# An antibody Fv against a bacterial thioesterase domain

A lysine on a loop of the target, a bacterial thioesterase domain-containing protein, reached out from beside a patch of β-strands to pair with an aspartate of the antibody. That Fv was the starting point for a series of mutants. All structures were modeled, and every verdict on binding was predicted from those models rather than measured.

Target sequence: MSIIELLGLKTTLISAEKTIVSVSVSDKLMQPYGIVHGGVNALLAETAASLGAKATLPPEYIPVGVDIQTHHLKAVSAGHLIATAEPINIGHSIQVWSVTIHEQTANIVTSFSTVTIKCQKNNK

Starting Fv: VH: QVQLVQSGAEVKKPGASVKVSCKAFGYTFTRYDMHWVRQAPGQGLEWVGWISRDGRFTNYAQKFQGRVTMTRDTSISTAYMELSRLRSDDTAVYYCARDDRYEFIIVIWGQGTMVTVSS VL: DIQMTQSPSSVSASVGDRVTIACRASESVDAGVNWYQQRPGKAPQLLIYAADLLASGVPSRFSGSGSGTDFTLTINSLQPEDFATYYCQQLLRFPLTFGGGTKLEIK

HC and LC mark the antibody's heavy and light chains, each numbered sequentially. Each mutant was compared with the parent sequence, meaning the best design up to that point.

## CDR-L1 and the target's T11 strand

The mutant combining HC D100E and LC D30G was a poorer predicted binder. LC D30 had rested against target T11 and hydrogen-bonded to its backbone, and glycine did neither. HC position 100 made no lasting contact in either form, so the LC loss seemed the likelier cause, though it was not isolated.

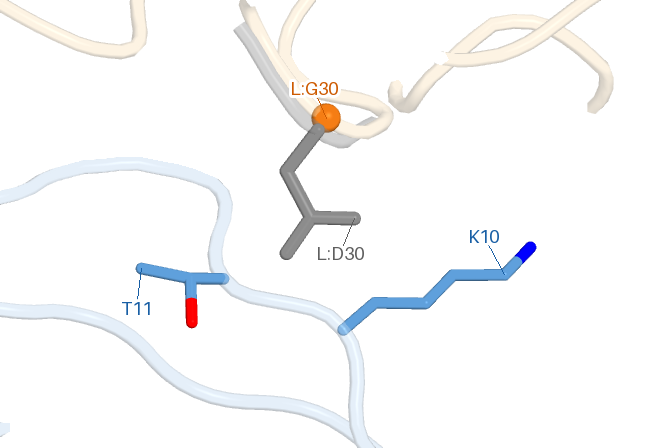
LC D30G beside target K10 and T11, with the old side chain gray, the new orange and target residues blue. In every panel, a dashed line is a polar contact in that particular model; the description keeps to bonds found in a majority of the models.

With HC F57K and LC G32R, the Fv was predicted to bind far worse. HC F57 had lain against target E17 and P87, while LC G32 grazed target T11 and T12. The mutant yielded no reliable model of the complex, leaving its contacts unknown.

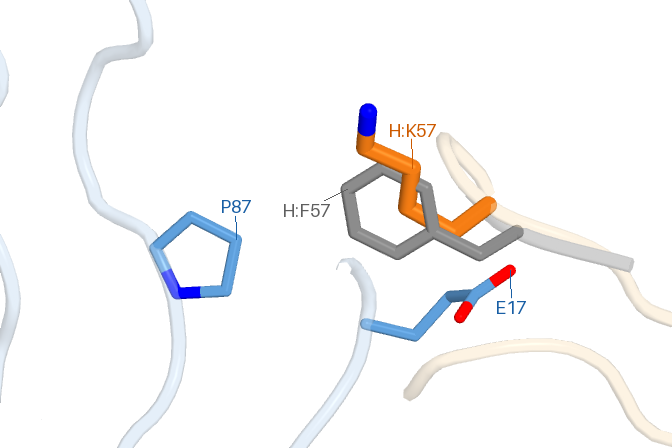
HC F57K with target E17 and P87.

LC G32K alone was strongly disfavored by the calculation. Again the Fv could not be placed with confidence. Glycine has no side chain, and its closeness to the target strand suggested that there was little room for one.

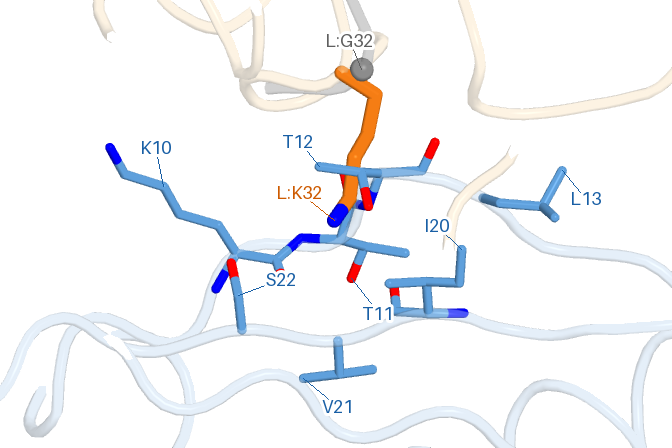
LC G32K laid onto the parent's pose, near target K10, T11, T12 and L13.

## CDR-H3 and its neighbors

HC E103D left predicted binding about the same. Glutamate had leaned on target I82 and H102, whereas the shorter aspartate met target I20, apparently an even trade that preserved the charge.

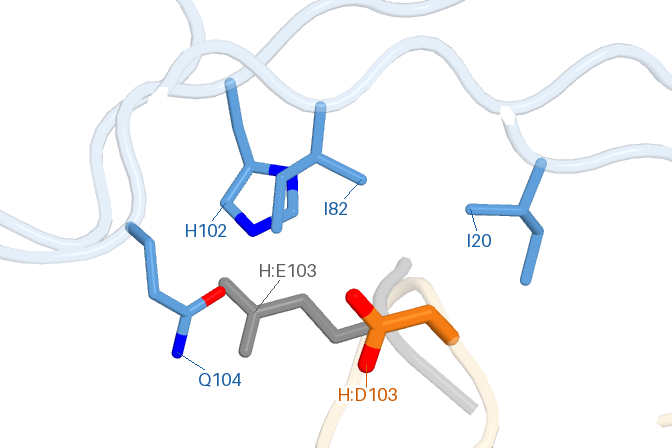
HC E103D among target I20, I82, H102 and Q104.

The calculation was also indifferent to HC Y102H. Tyrosine had packed against target T100 and H102 and made a backbone hydrogen bond with target T84, while histidine only brushed target I20, I82 and N107. The contacts did not explain why this loss was tolerated.

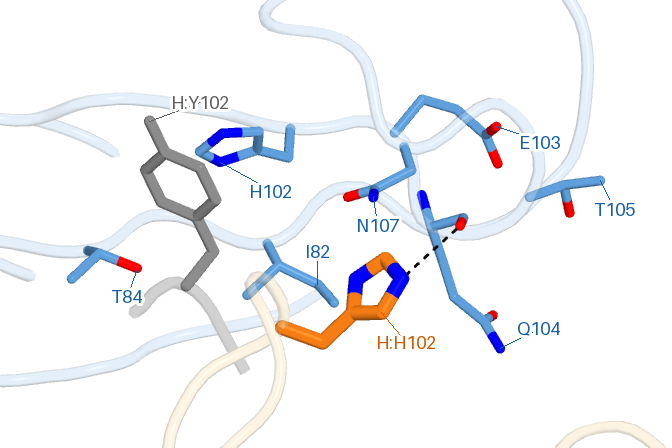
HC Y102H near target I82, T84, H102 and N107.

Pairing HC Y102W with LC L91W gave a far poorer predicted binder. No trustworthy arrangement of the complex emerged. Tryptophan may have been too bulky in the tyrosine's place, or where LC L91 had skimmed target T12 and L13, but the effects could not be separated.

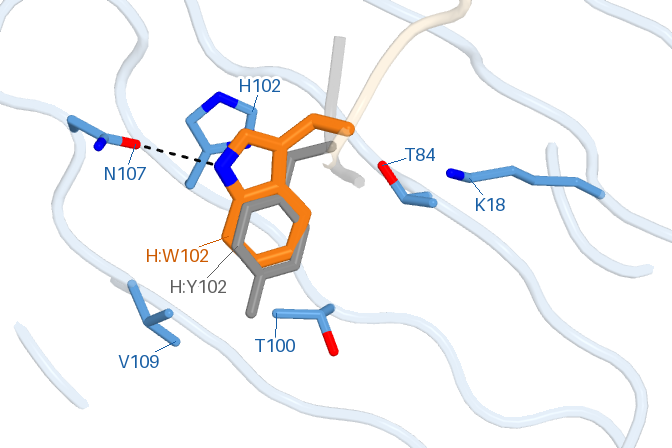
HC Y102W with target T84, T100, H102 and V109.

The mutant carrying HC R53Y and LC Y49H was predicted to bind about as well as the parent sequence. HC position 53 gave up its salt bridge to target E86 for a faint touch, and LC framework position 49 exchanged a hydrogen bond to target Q104 for packing. New packing of HC Y102 against target T84 may have compensated.

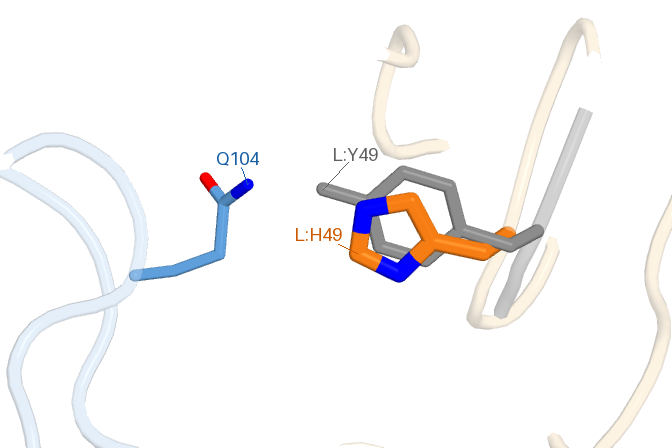
LC Y49H beside target Q104.

Together, HC G55S and HC E103S were favored by the calculation, and both entered the parent sequence. HC position 55, in CDR-H2, had no steady contact before or after. HC S103 replaced the glutamate's packing with glancing contacts to target I20, I82, H102 and Q104, and target Q104 switched its hydrogen bond from LC Y49 to HC D100. A small, neutral residue may have let CDR-H3 settle differently, although neither edit was tested alone.

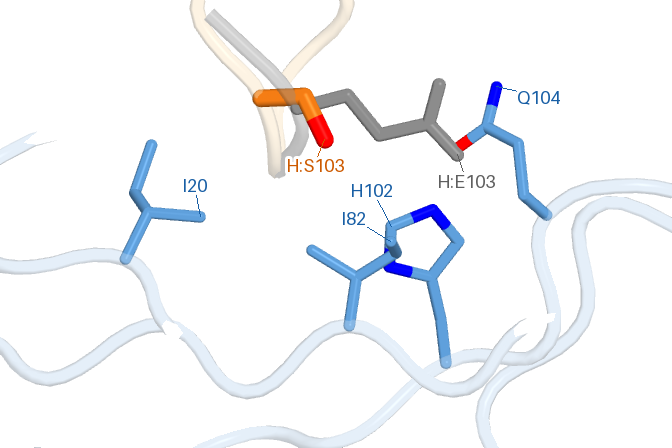
HC E103S among target I20, I82, H102 and Q104.

## The flanking loops, CDR-L1 and CDR-H2

LC D30S with LC G32L was predicted to bind far worse. There was no dependable model to show what became of the contacts with target T11. Leucine, lysine and arginine at LC position 32 had all accompanied this outcome, which pointed to crowding more than charge.

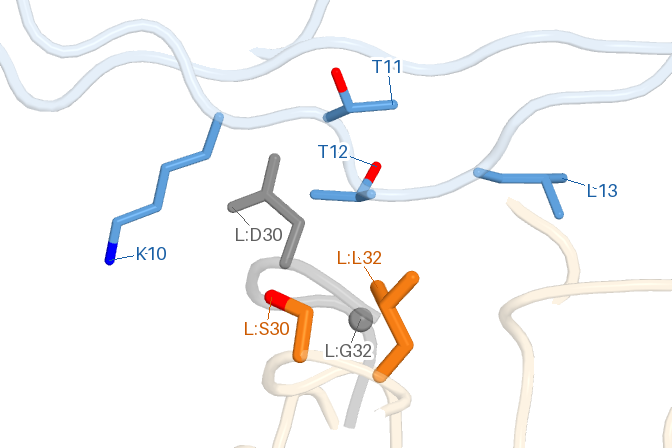
LC G32L and LC D30S along target K10, T11, T12 and L13.

HC F57R made neither a better nor a poorer predicted binder. Arginine lay against target E17 and P87 as phenylalanine had, its long side chain plausibly standing in for the ring. Neighboring HC R56 lost a hydrogen bond to the target P87 backbone at no evident cost.

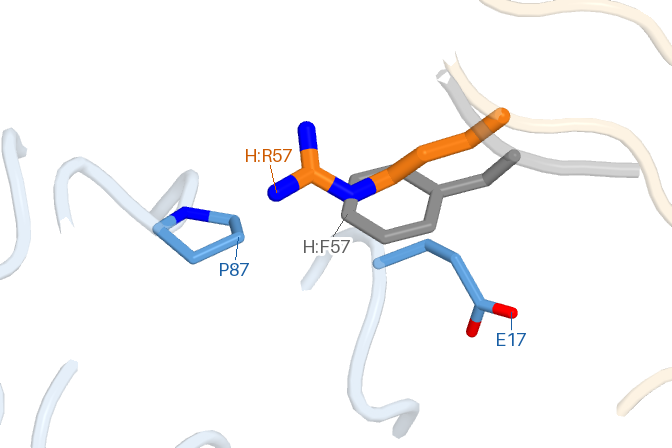
HC F57R with target E17 and P87.

LC D30N produced a better predicted binder and was carried forward. Asparagine kept both the packing against target T11 and the hydrogen bond to its backbone, while LC L91 gained packing against target T12. An amide is close to a carboxylate in shape but cheaper to withdraw from water, which may have suited an uncharged backbone partner.

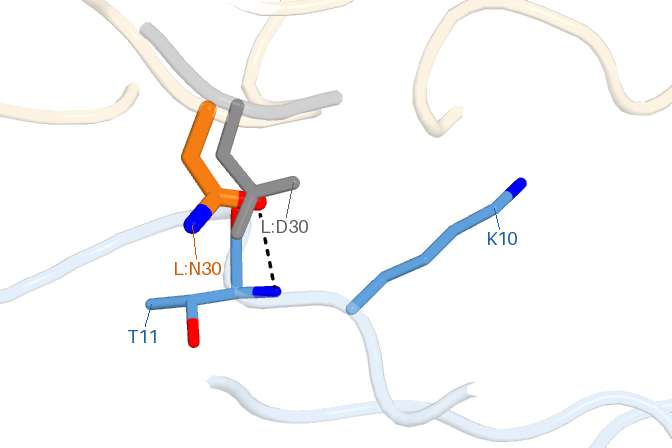
LC D30N beside target K10 and T11.

## Packing at target L13 and P87

HC F104Y was strongly disfavored by the calculation. Both rings sat against target L13, K18 and I20, but HC S103 lost a hydrogen bond to target Q104 and LC L91 lost its packing with target T12. The added hydroxyl probably fitted badly in this largely nonpolar spot and disturbed the surrounding loops.

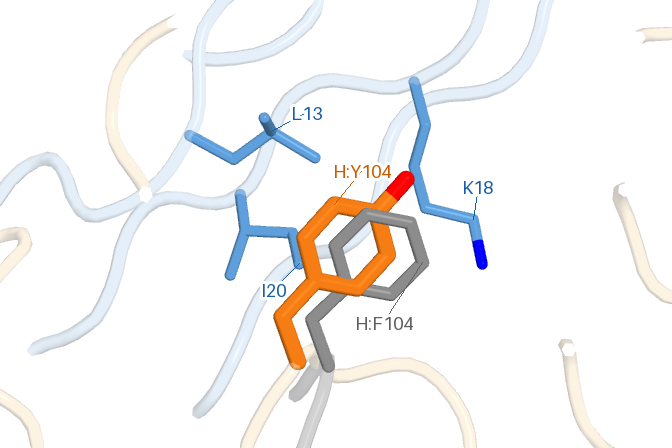
HC F104Y among target L13, K18 and I20.

The HC F57N mutant was predicted to bind worse. Asparagine still reached target E17 but no longer target P87, and LC L91 slipped from target T12. The HC R56 hydrogen bond also disappeared, but that had been tolerated with HC F57R, so the lost packing offered the better explanation.

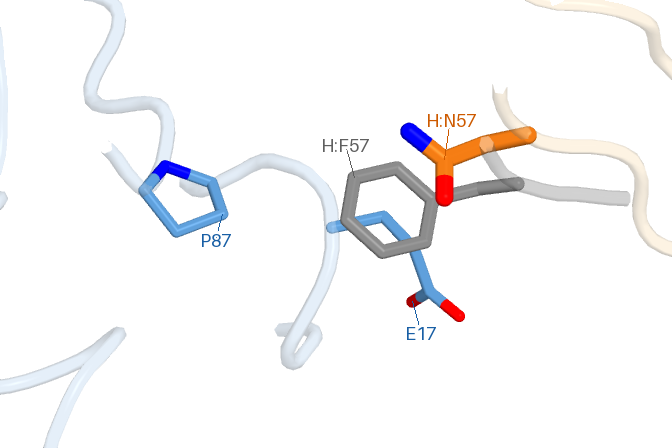
HC F57N with target E17 and P87.

## CDR-L3 along target T12 to I14

LC L91Q was predicted to bind better and joined the parent sequence. Where leucine had simply rested against target T12, glutamine hydrogen-bonded to its backbone. As at LC position 30, a neutral amide appeared well matched to the strand's available peptide groups.

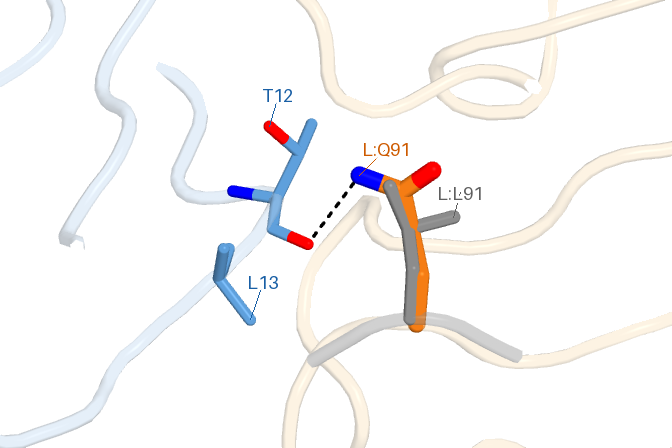
LC L91Q beside target T12 and L13.

Combining LC L53H and LC L92W gave a poorer predicted binder. In CDR-L2, histidine kept the packing with target H80 and added a hydrogen bond to it. LC L92 had spanned target T11 through I14, pairing backbone to backbone with T12 and I14, but tryptophan retained only the T11 and I14 contacts. LC A50 also lost a backbone hydrogen bond to target K10. These losses probably outweighed the gain, though neither edit was isolated.

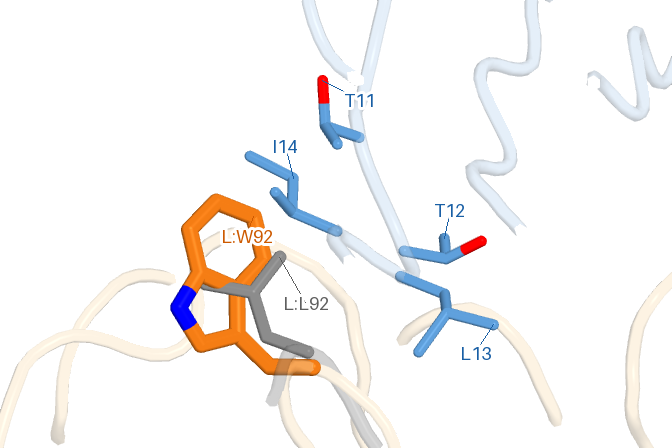
LC L92W along target T11, T12, L13 and I14.

LC R93A made little difference to predicted binding and was not retained. Arginine and alanine each only grazed target I14, suggesting that this side chain contributed little.

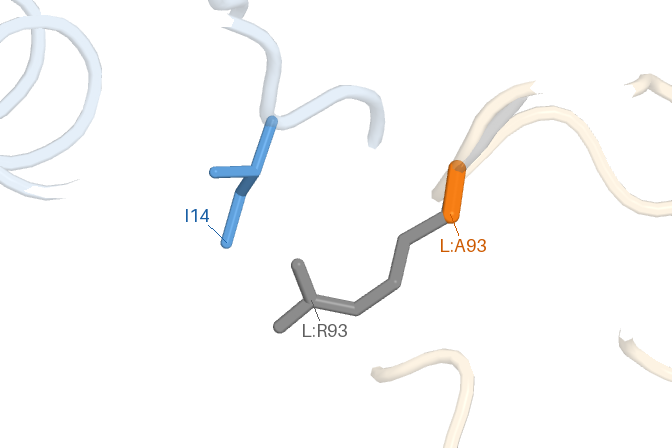
LC R93A beside target I14.

## The interface as a whole

The best design carried HC G55S, HC E103S, LC D30N and LC L91Q. It was a far better predicted binder than the start, and its interface was modeled with confidence.

Final Fv: VH: QVQLVQSGAEVKKPGASVKVSCKAFGYTFTRYDMHWVRQAPGQGLEWVGWISRDSRFTNYAQKFQGRVTMTRDTSISTAYMELSRLRSDDTAVYYCARDDRYSFIIVIWGQGTMVTVSS VL: DIQMTQSPSSVSASVGDRVTIACRASESVNAGVNWYQQRPGKAPQLLIYAADLLASGVPSRFSGSGSGTDFTLTINSLQPEDFATYYCQQQLRFPLTFGGGTKLEIK

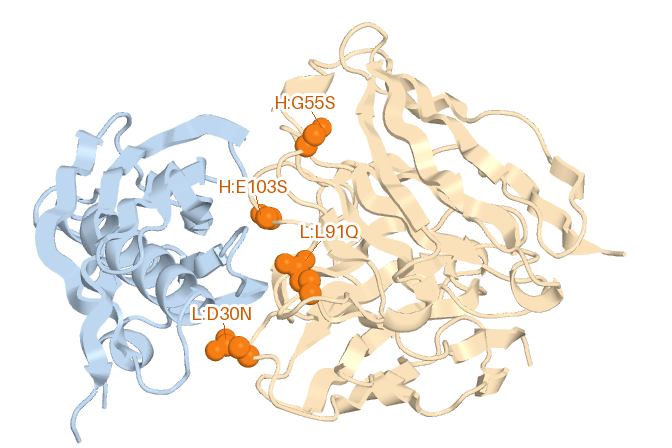
The final complex, with the target pale blue, the Fv pale orange and side chains that differ from the start as orange spheres.

The predictions favored a light chain that followed the target strand from K10 to I14 closely. That meant neutral amides at LC positions 30 and 91 to bond with the backbone, glycine at LC 32 and, less certainly, leucine at LC 92. On the heavy chain they favored phenylalanine at HC 104 against target L13, K18 and I20, and a side chain at HC 57 long enough to reach target P87. Serine at HC 103, hydrogen-bonded to target Q104 in the final model, was favored in company with HC S55.

Salt bridges from HC D33 to target K18 and from LC D52 to target K10 were present at both start and finish but went untested, while HC 53, HC 102, LC 49 and LC 93 tolerated some change. The changes to avoid, by these predictions, were a large side chain at LC 32, a ring hydroxyl at HC 104, a short polar residue at HC 57 and, more tentatively, tryptophan where CDR-L3 met the strand.